# Side-chain changes at an antibody interface with an AlpA family protein

The target was an AlpA family phage regulatory protein from Burkholderia: MKPIYLDIESVSAAISLSPAVIHKLVRQEEFPKPRALSGRRVGWLTREIEEWAEARTPSEFLPPPNCGTGRRKANAHVPD

The starting binder was an antibody Fv: VH: QVQLVQSGAEVKKPGASVKVSCKAFGYTFTRGTSHWVRQAPGQGLEWVGWIDLYKGTTRYAQKFQGRVTMTRDTSISTAYMELSRLRSDDTAVYYCARVLTPYSHRLASWGQGTMVTVSS VL: DIQMTQSPSSVSASVGDRVTIACQASQYVEFFVNWYQQRPGKAPQLLIYAADNLQSGVPSRFSGSGSGTDFTLTINSLQPEDFATYYCQQSFSDPWTFGGGTKLEIK

Here is the predicted structure of the unmutated complex.
Amino acid sequence: MKPIYLDIESVSAAISLSPAVIHKLVRQEEFPKPRALSGRRVGWLTREIEEWAEARTPSEFLPPPNCGTGRRKANAHVPD
Amino acid sequence: QVQLVQSGAEVKKPGASVKVSCKAFGYTFTRGTSHWVRQAPGQGLEWVGWIDLYKGTTRYAQKFQGRVTMTRDTSISTAYMELSRLRSDDTAVYYCARVLTPYSHRLASWGQGTMVTVSS
Amino acid sequence: DIQMTQSPSSVSASVGDRVTIACQASQYVEFFVNWYQQRPGKAPQLLIYAADNLQSGVPSRFSGSGSGTDFTLTINSLQPEDFATYYCQQSFSDPWTFGGGTKLEIK
């Protein structure tokens, strides 16, 4: 059973963004608002984090093909 | 340039119901929430509730639970608020206000208001 | 419910003055406080969101600050069109409660 709520450290680990970046995104309204749990404690619903993650635009840049092994930038031969 | 246009003023008797509409112009595919806020004559702003325009999920202030129903028709970008068993102290201007994007936490656009008068 | 207490309830000031309006939340709201201006006979309009972010189209003489429970709206160099009532609102948790309002009168 996955947790219902994630704290900032768990969200950071789950989506590979630092807590500072996450707080910036919340303030900029680009990330789900946390829910109040108790006092100053906040948490994010796991489902909302998953929905945010699924809504990300896939990268248009693919990983470079085997450039270190099959195609030298040395394929860009330096004559001399 | 989001514009919210509300239905016209209503005069109702106690015990009746009123349904106020709020149609959005200037965007058609923004997913957000529609909030409703009322203001009695000479008084401050009072939050009534919201409806998620994509999911249809609602939240109402406790004092309106059981008397308010919020709905929407996404095909025409229109939100509705219906208040039943009206009392004279429900006399107010009812505003719709929109949260324009899923993660926003501000009421960025407001309708012009709909005066609802409840009198015997 | 989180209660929002505004002070003062009214203020008179001259054109060019600096005016500060305070808002206190009964519980922690982080930075989730918005400020609205309502001119007589008109719908409210958003000025500030997330405590200190200026809404697009709002003059730079308006600014906000605060976090936690204590928030302020500041109007620098007051203009005649700033005659209005100002409301704070928390958007941290439902219900999104408003302060009682501050009526600003221009001398």

The site centred on target residues Glu29 to Pro34, a loop flanked by helical Val26 and Arg27 and by strand residues Ala36 and Val42. In CDR-H3, VH Tyr103 lay against target Glu29, Glu30, Phe31, Pro32 and Trp52, while VH Ser104, His105 and Arg106 converged on target Glu29. The light chain covered the flanks with aromatic rings and made backbone hydrogen bonds to target Lys33.

All structures and binding outcomes described here were computed, and none was measured. Each step altered the template, meaning the best design up to that point. Binder residues are marked VH or VL and numbered sequentially along each chain.

## The helices beside the central loop

In step 1, VL Phe31Trp/Asp52Trp brought a loss of predicted affinity. VL Phe31 in CDR-L1 had rested on target Val26 and Arg27, whereas tryptophan there met His23 and Arg27. In CDR-L2, VL Asp52 had formed a salt bridge with target Arg27, which its replacement merely leaned against. Either the missing charge pair or the added bulk could have been responsible.

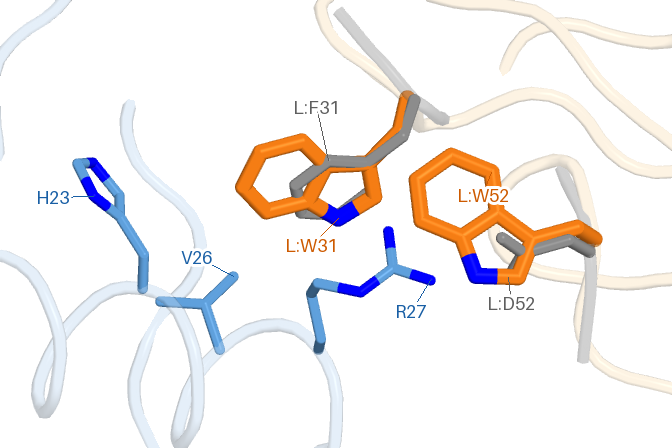
VL Phe31Trp/Asp52Trp is shown with target His23, Val26 and Arg27, with old side chains in gray, new ones in orange and target residues in blue. These views use one predicted model apiece and draw its polar contacts as dashes; the text follows the consensus of the predictions, so the two can differ.

The step 2 variant, VH Thr33Ser/Pro102Lys, appeared in the predictions to bind more strongly than the template, and replaced it. Neither residue at VH 33 in CDR-H1 had a lasting contact with the target, nor had VH Pro102. The new lysine in CDR-H3, however, formed a salt bridge with Glu51 on a target helix. Reaching this acid with a long, positive side chain was the likelier source of the gain, although the two changes were not separated.

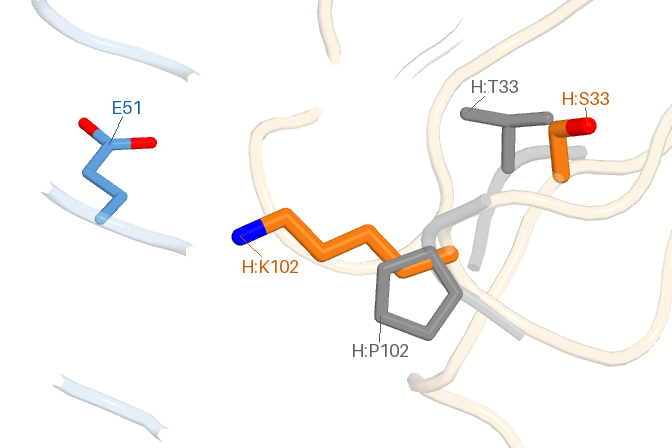
VH Thr33Ser/Pro102Lys is shown with target Glu51.

## Around target Glu29 and Arg27

Given VH Ser104His in step 3, the binder was expected to bind less well. The serine had hydrogen-bonded to target Glu29, but histidine only packed against it, and a backbone hydrogen bond from VL Ala50 to target Arg27 also disappeared. A small hydroxyl group probably fitted beside this carboxylate better than a ring did.

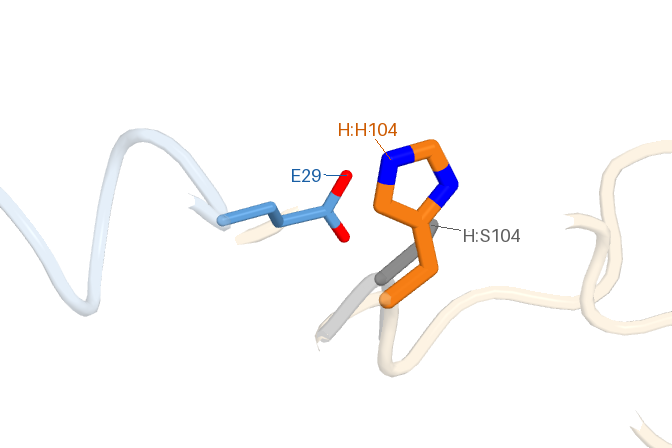
VH Ser104His is shown with target Glu29.

Predicted affinity after step 4, VH Lys102Gln/Ser104Thr with VL Tyr28Val, stood below that of the template. Neutral glutamine gave up the salt bridge to target Glu51, and valine lacked the tyrosine's contact with target Arg40. Threonine, despite its hydroxyl, touched target Glu29 without a hydrogen bond, and VH His105 and Arg106 lost contacts with the same glutamate. The cost could not be assigned to any one change.

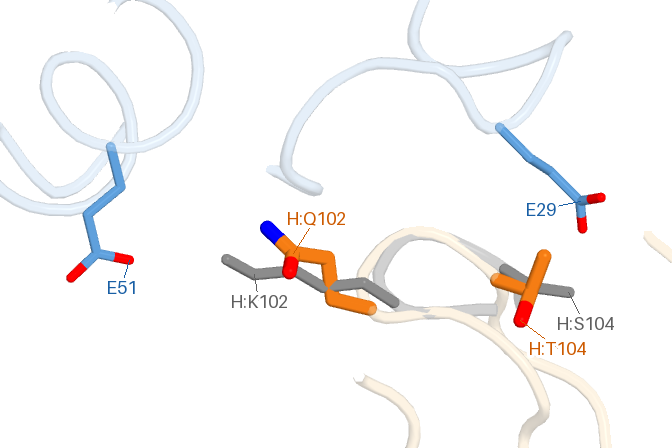
VH Lys102Gln/Ser104Thr is shown with target Glu29 and Glu51.

In step 5, VH Ser104Lys/Arg106Lys lowered predicted affinity. VH Lys106 preserved the arginine's packing and salt bridge with target Glu29 and added a backbone hydrogen bond. VH Lys104 only grazed target Glu29 and Lys33, and VL Tyr49 lost its contact with Glu29. Extra positive charge near the glutamate was apparently no substitute for the serine's hydrogen bond.

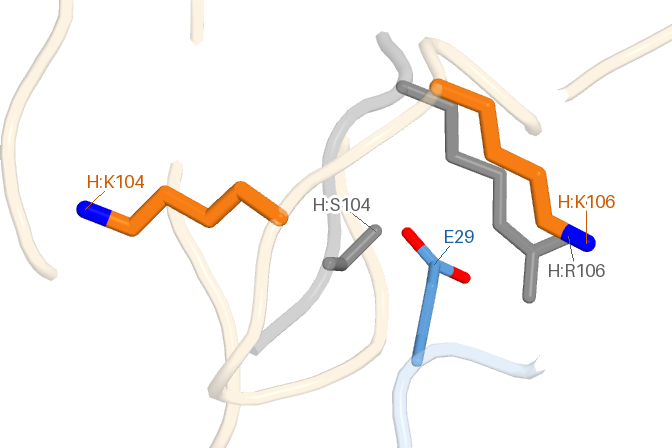
VH Ser104Lys/Arg106Lys is shown with target Glu29.

The step 6 variant, VL Phe31Val/Tyr49Phe/Asp52Asn, seemed by computation to bind about as strongly as the template, which was retained. Valine lost target Val26 but still touched Arg27, and the framework ring at VL 49 lay on target Glu29 even without its hydroxyl. Asparagine exchanged the salt bridge to target Arg27 for a hydrogen bond, suggesting that a neutral polar partner could serve this arginine.

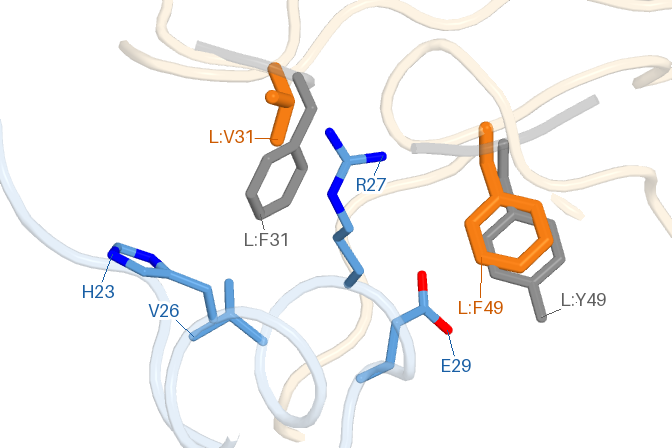
VL Phe31Val/Tyr49Phe is shown with target His23, Val26, Arg27 and Glu29.

With VH Ser104Arg/His105Ser in step 7, the binder was predicted to hold the target less well. The arginine found no stable contact, so the hydrogen bond from VH 104 to target Glu29 was again missing. VH Ser105 kept the backbone hydrogen bond to that glutamate but not the histidine's packing. Both losses may have contributed.

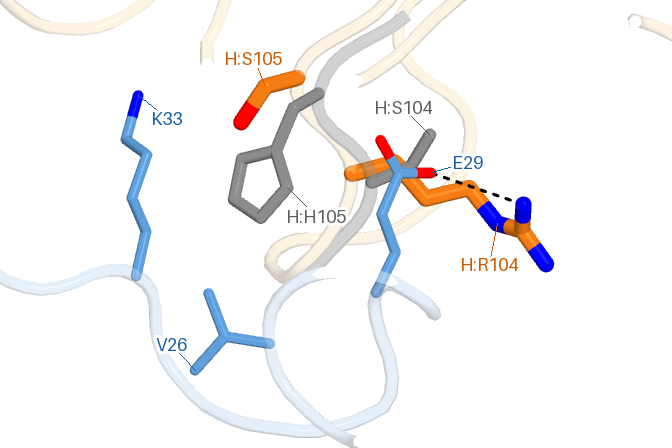
VH Ser104Arg/His105Ser is shown with target Val26, Glu29 and Lys33.

## The surface from target Val26 to Pro34

Modelled affinity after step 8, VH Lys102Thr with VL Phe32Thr/Ser93Asp, stood far below that of the template. VH Lys102 had paired with target Glu51, and VL Phe32 had spanned target Val26, Lys33 and Pro34, while VL Ser93 had no persistent contact. The variant could not be placed reliably on the target, so its contacts were unknown. Removing a salt bridge and a broad nonpolar surface together was a plausible cause.

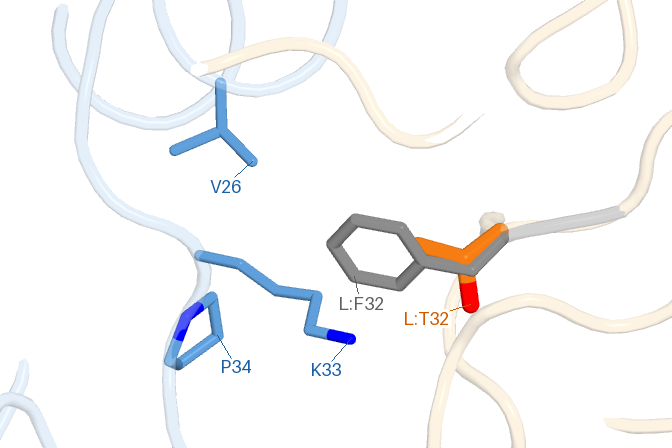
VL Phe32Thr is laid onto the earlier design's pose, beside target Val26, Lys33 and Pro34.

In step 9, VH Ser104Pro with VL Glu30Lys/Tyr49Ala produced a large loss of predicted affinity. The binder was modelled in a different position. Proline, which has no hydroxyl and restricts the backbone, left target Glu29 for Glu51, Trp52, Ala55 and Val78. VL Glu30 had brushed target His23 and Pro34, but the lysine paired with target Glu54, and VL Ala49 had no stable partner. Removing two side chains that had held target Glu29 may have unsettled the original arrangement.

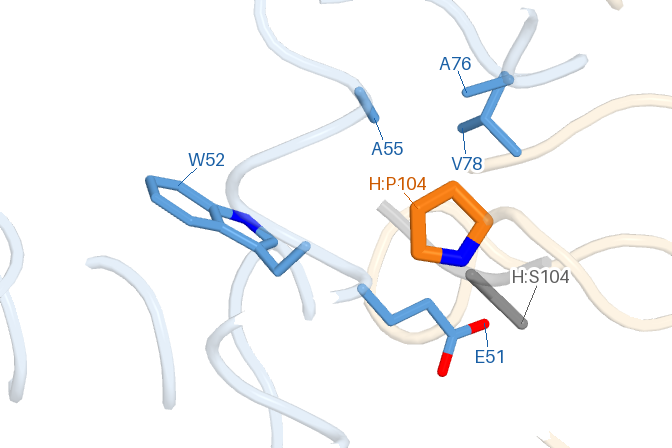
VH Ser104Pro is shown with the old binder laid onto the new pose, beside target Glu51, Trp52, Ala55, Ala76 and Val78.

The step 10 variant, VH His105Lys, appeared in the model to bind far less strongly than the template. The histidine had packed against target Glu29 and bonded to it through the backbone, but with lysine no dependable binding geometry emerged. A flexible positive side chain might have been repelled by nearby target Lys33, although there were no contacts to confirm this.

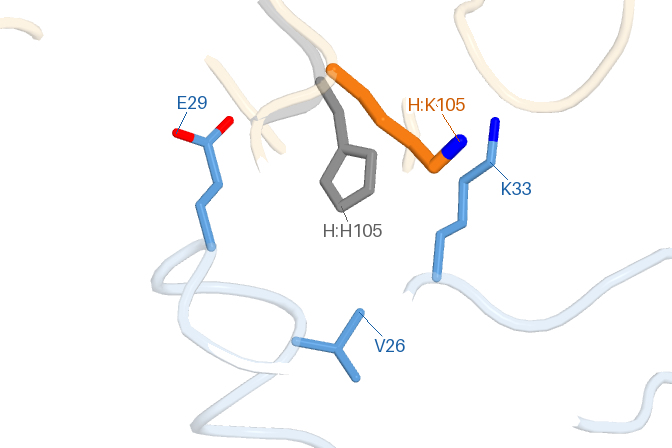
VH His105Lys is laid onto the earlier design's pose, beside target Val26, Glu29 and Lys33.

Given VH His105Thr and VL Phe31Tyr/Val33Leu in step 11, the binder was expected to bind much as before, and the template was kept. Threonine traded the histidine's contacts with target Glu29 for packing against Lys33. Tyrosine stayed on target Val26 and Arg27 and added a hydrogen bond to His23, while VL 33 remained out of steady contact. Elsewhere, VH Ser104 gained packing against target Glu29 and VL Ser91 lost its backbone bond to target Lys33. The gains and losses may have cancelled.

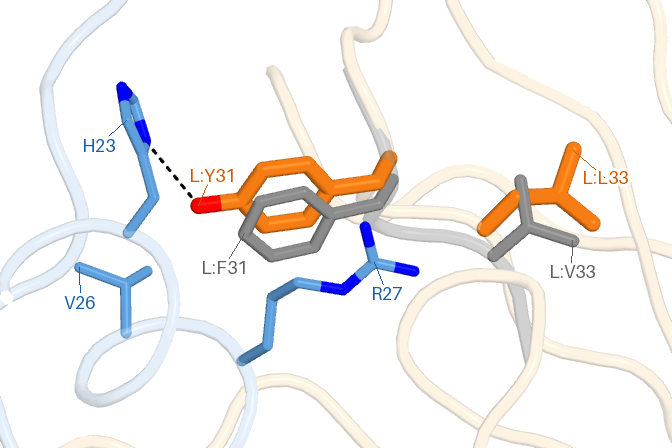
VL Phe31Tyr/Val33Leu is shown with target His23, Val26 and Arg27.

Predicted affinity after step 12, VL Glu30Met, stood above that of the template, and the change was carried forward. Where the glutamate had only skimmed target His23 and Pro34, methionine settled against Pro34. As the sole change, it accounted for the gain, probably because a flexible nonpolar side chain suited the proline ring better than a carboxylate, which is costly to remove from water.

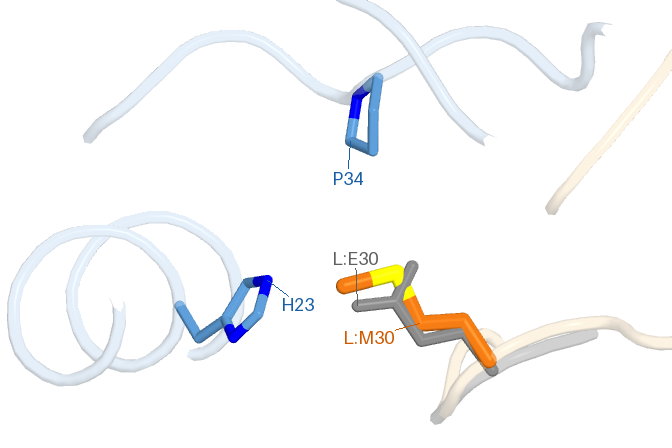
VL Glu30Met is shown with target His23 and Pro34.

In step 13, VL Phe32Leu left predicted affinity about level and was not adopted. Of the ring's contacts with target Val26, Lys33 and Pro34, leucine retained only Lys33. The contacts did not explain why so little was lost, but an aromatic ring appeared dispensable in this template.

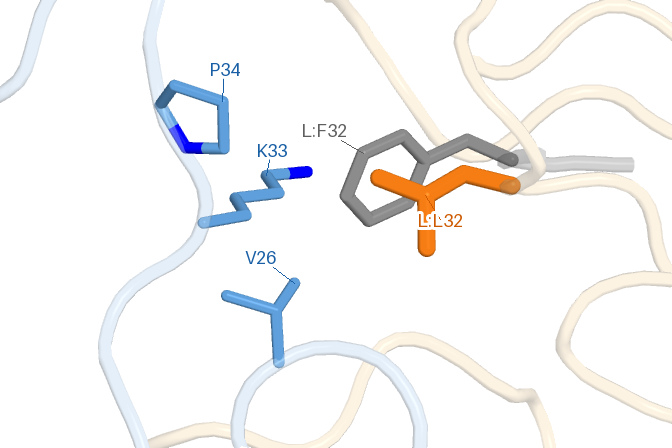
VL Phe32Leu is shown with target Val26, Lys33 and Pro34.

## The rim of the interface

The step 14 variant, VH Lys102Arg, seemed in the predictions to bind about as strongly as the template, so lysine stayed. Arginine also formed a salt bridge with target Glu51, implying that charge and reach mattered more than the shape of the charged group.

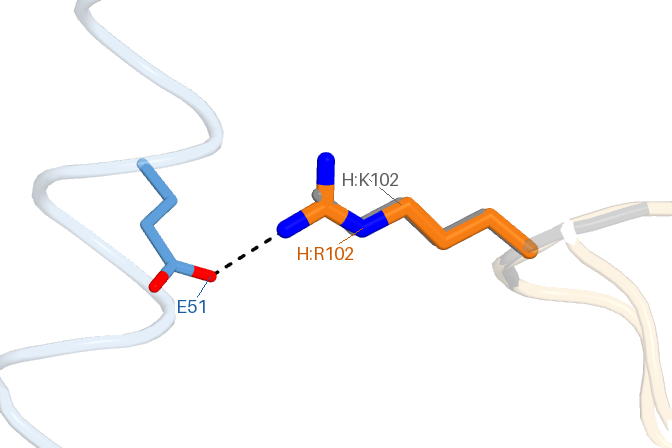
VH Lys102Arg is shown with target Glu51.

With VL Asn53Ser/Pro95Thr/Trp96Tyr in step 15, the binder was predicted to bind better, and it became the template. None of the new residues touched the target consistently, although VL Asn53 had hydrogen-bonded to the backbone of target Arg27 and VL Trp96 had grazed target Lys33. VL Pro95 had made no steady contact. Elsewhere, VH His105 lost its hydrogen bonds to target Val26 and Glu29 and its packing against Glu29, while both it and VL Phe92 gained packing against target Lys33. The benefit may have come indirectly from resettled loops, but the contacts did not clearly account for it.

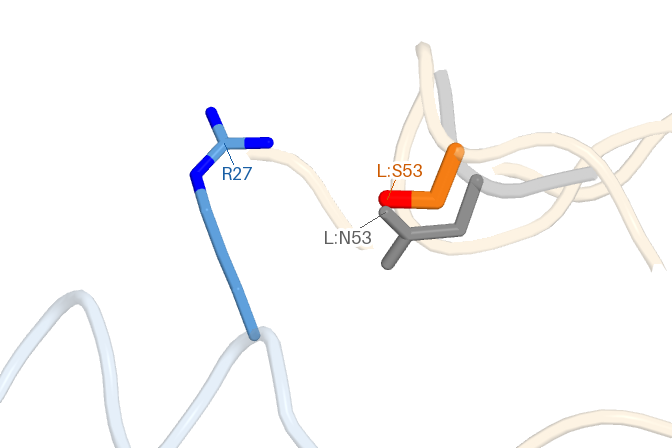
VL Asn53Ser is shown with target Arg27.

## The interface as a whole

The best design combined VH Thr33Ser/Pro102Lys with VL Glu30Met/Asn53Ser/Pro95Thr/Trp96Tyr. It was predicted to bind far better than the starting Fv, and its interface was modelled with confidence.

Its sequence was: VH: QVQLVQSGAEVKKPGASVKVSCKAFGYTFTRGSSHWVRQAPGQGLEWVGWIDLYKGTTRYAQKFQGRVTMTRDTSISTAYMELSRLRSDDTAVYYCARVLTKYSHRLASWGQGTMVTVSS VL: DIQMTQSPSSVSASVGDRVTIACQASQYVMFFVNWYQQRPGKAPQLLIYAADSLQSGVPSRFSGSGSGTDFTLTINSLQPEDFATYYCQQSFSDTYTFGGGTKLEIK

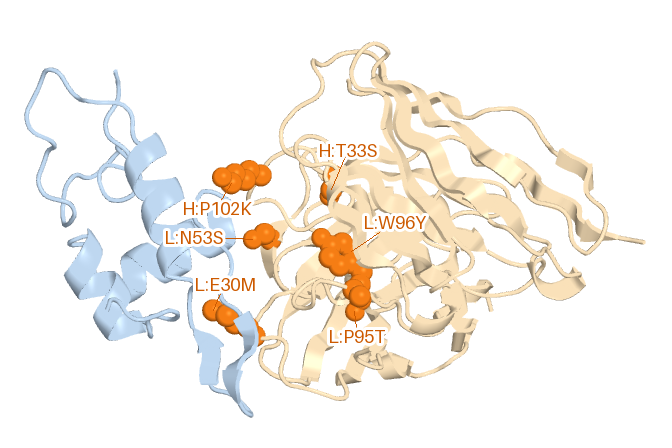
The whole final complex is shown with the target in pale blue, the binder in pale orange and side chains that differ from the start as orange spheres.

The predictions favored a binder that surrounded target Glu29 with a small hydrogen-bonding serine at VH 104, a positive side chain at VH 106 and a ring at VL 49. They also favored lysine or arginine at VH 102 for target Glu51, and nonpolar methionine at VL 30 for target Pro34. VH Tyr103 and VL Phe92 supplied broad aromatic packing, though neither was varied. Also untested was VH Lys55, which lay close to the like charge of target Arg47.

There was latitude for leucine at VL 32 and, within combined changes, for valine or tyrosine at VL 31, asparagine at VL 52 and threonine at VH 105. The predictions disfavored lysine at VH 105, paired tryptophans beside target Arg27, and the combination that stripped both the charge at VH 102 and the ring at VL 32. Every variant that replaced VH Ser104 also had lower predicted affinity, although only histidine was tested there alone.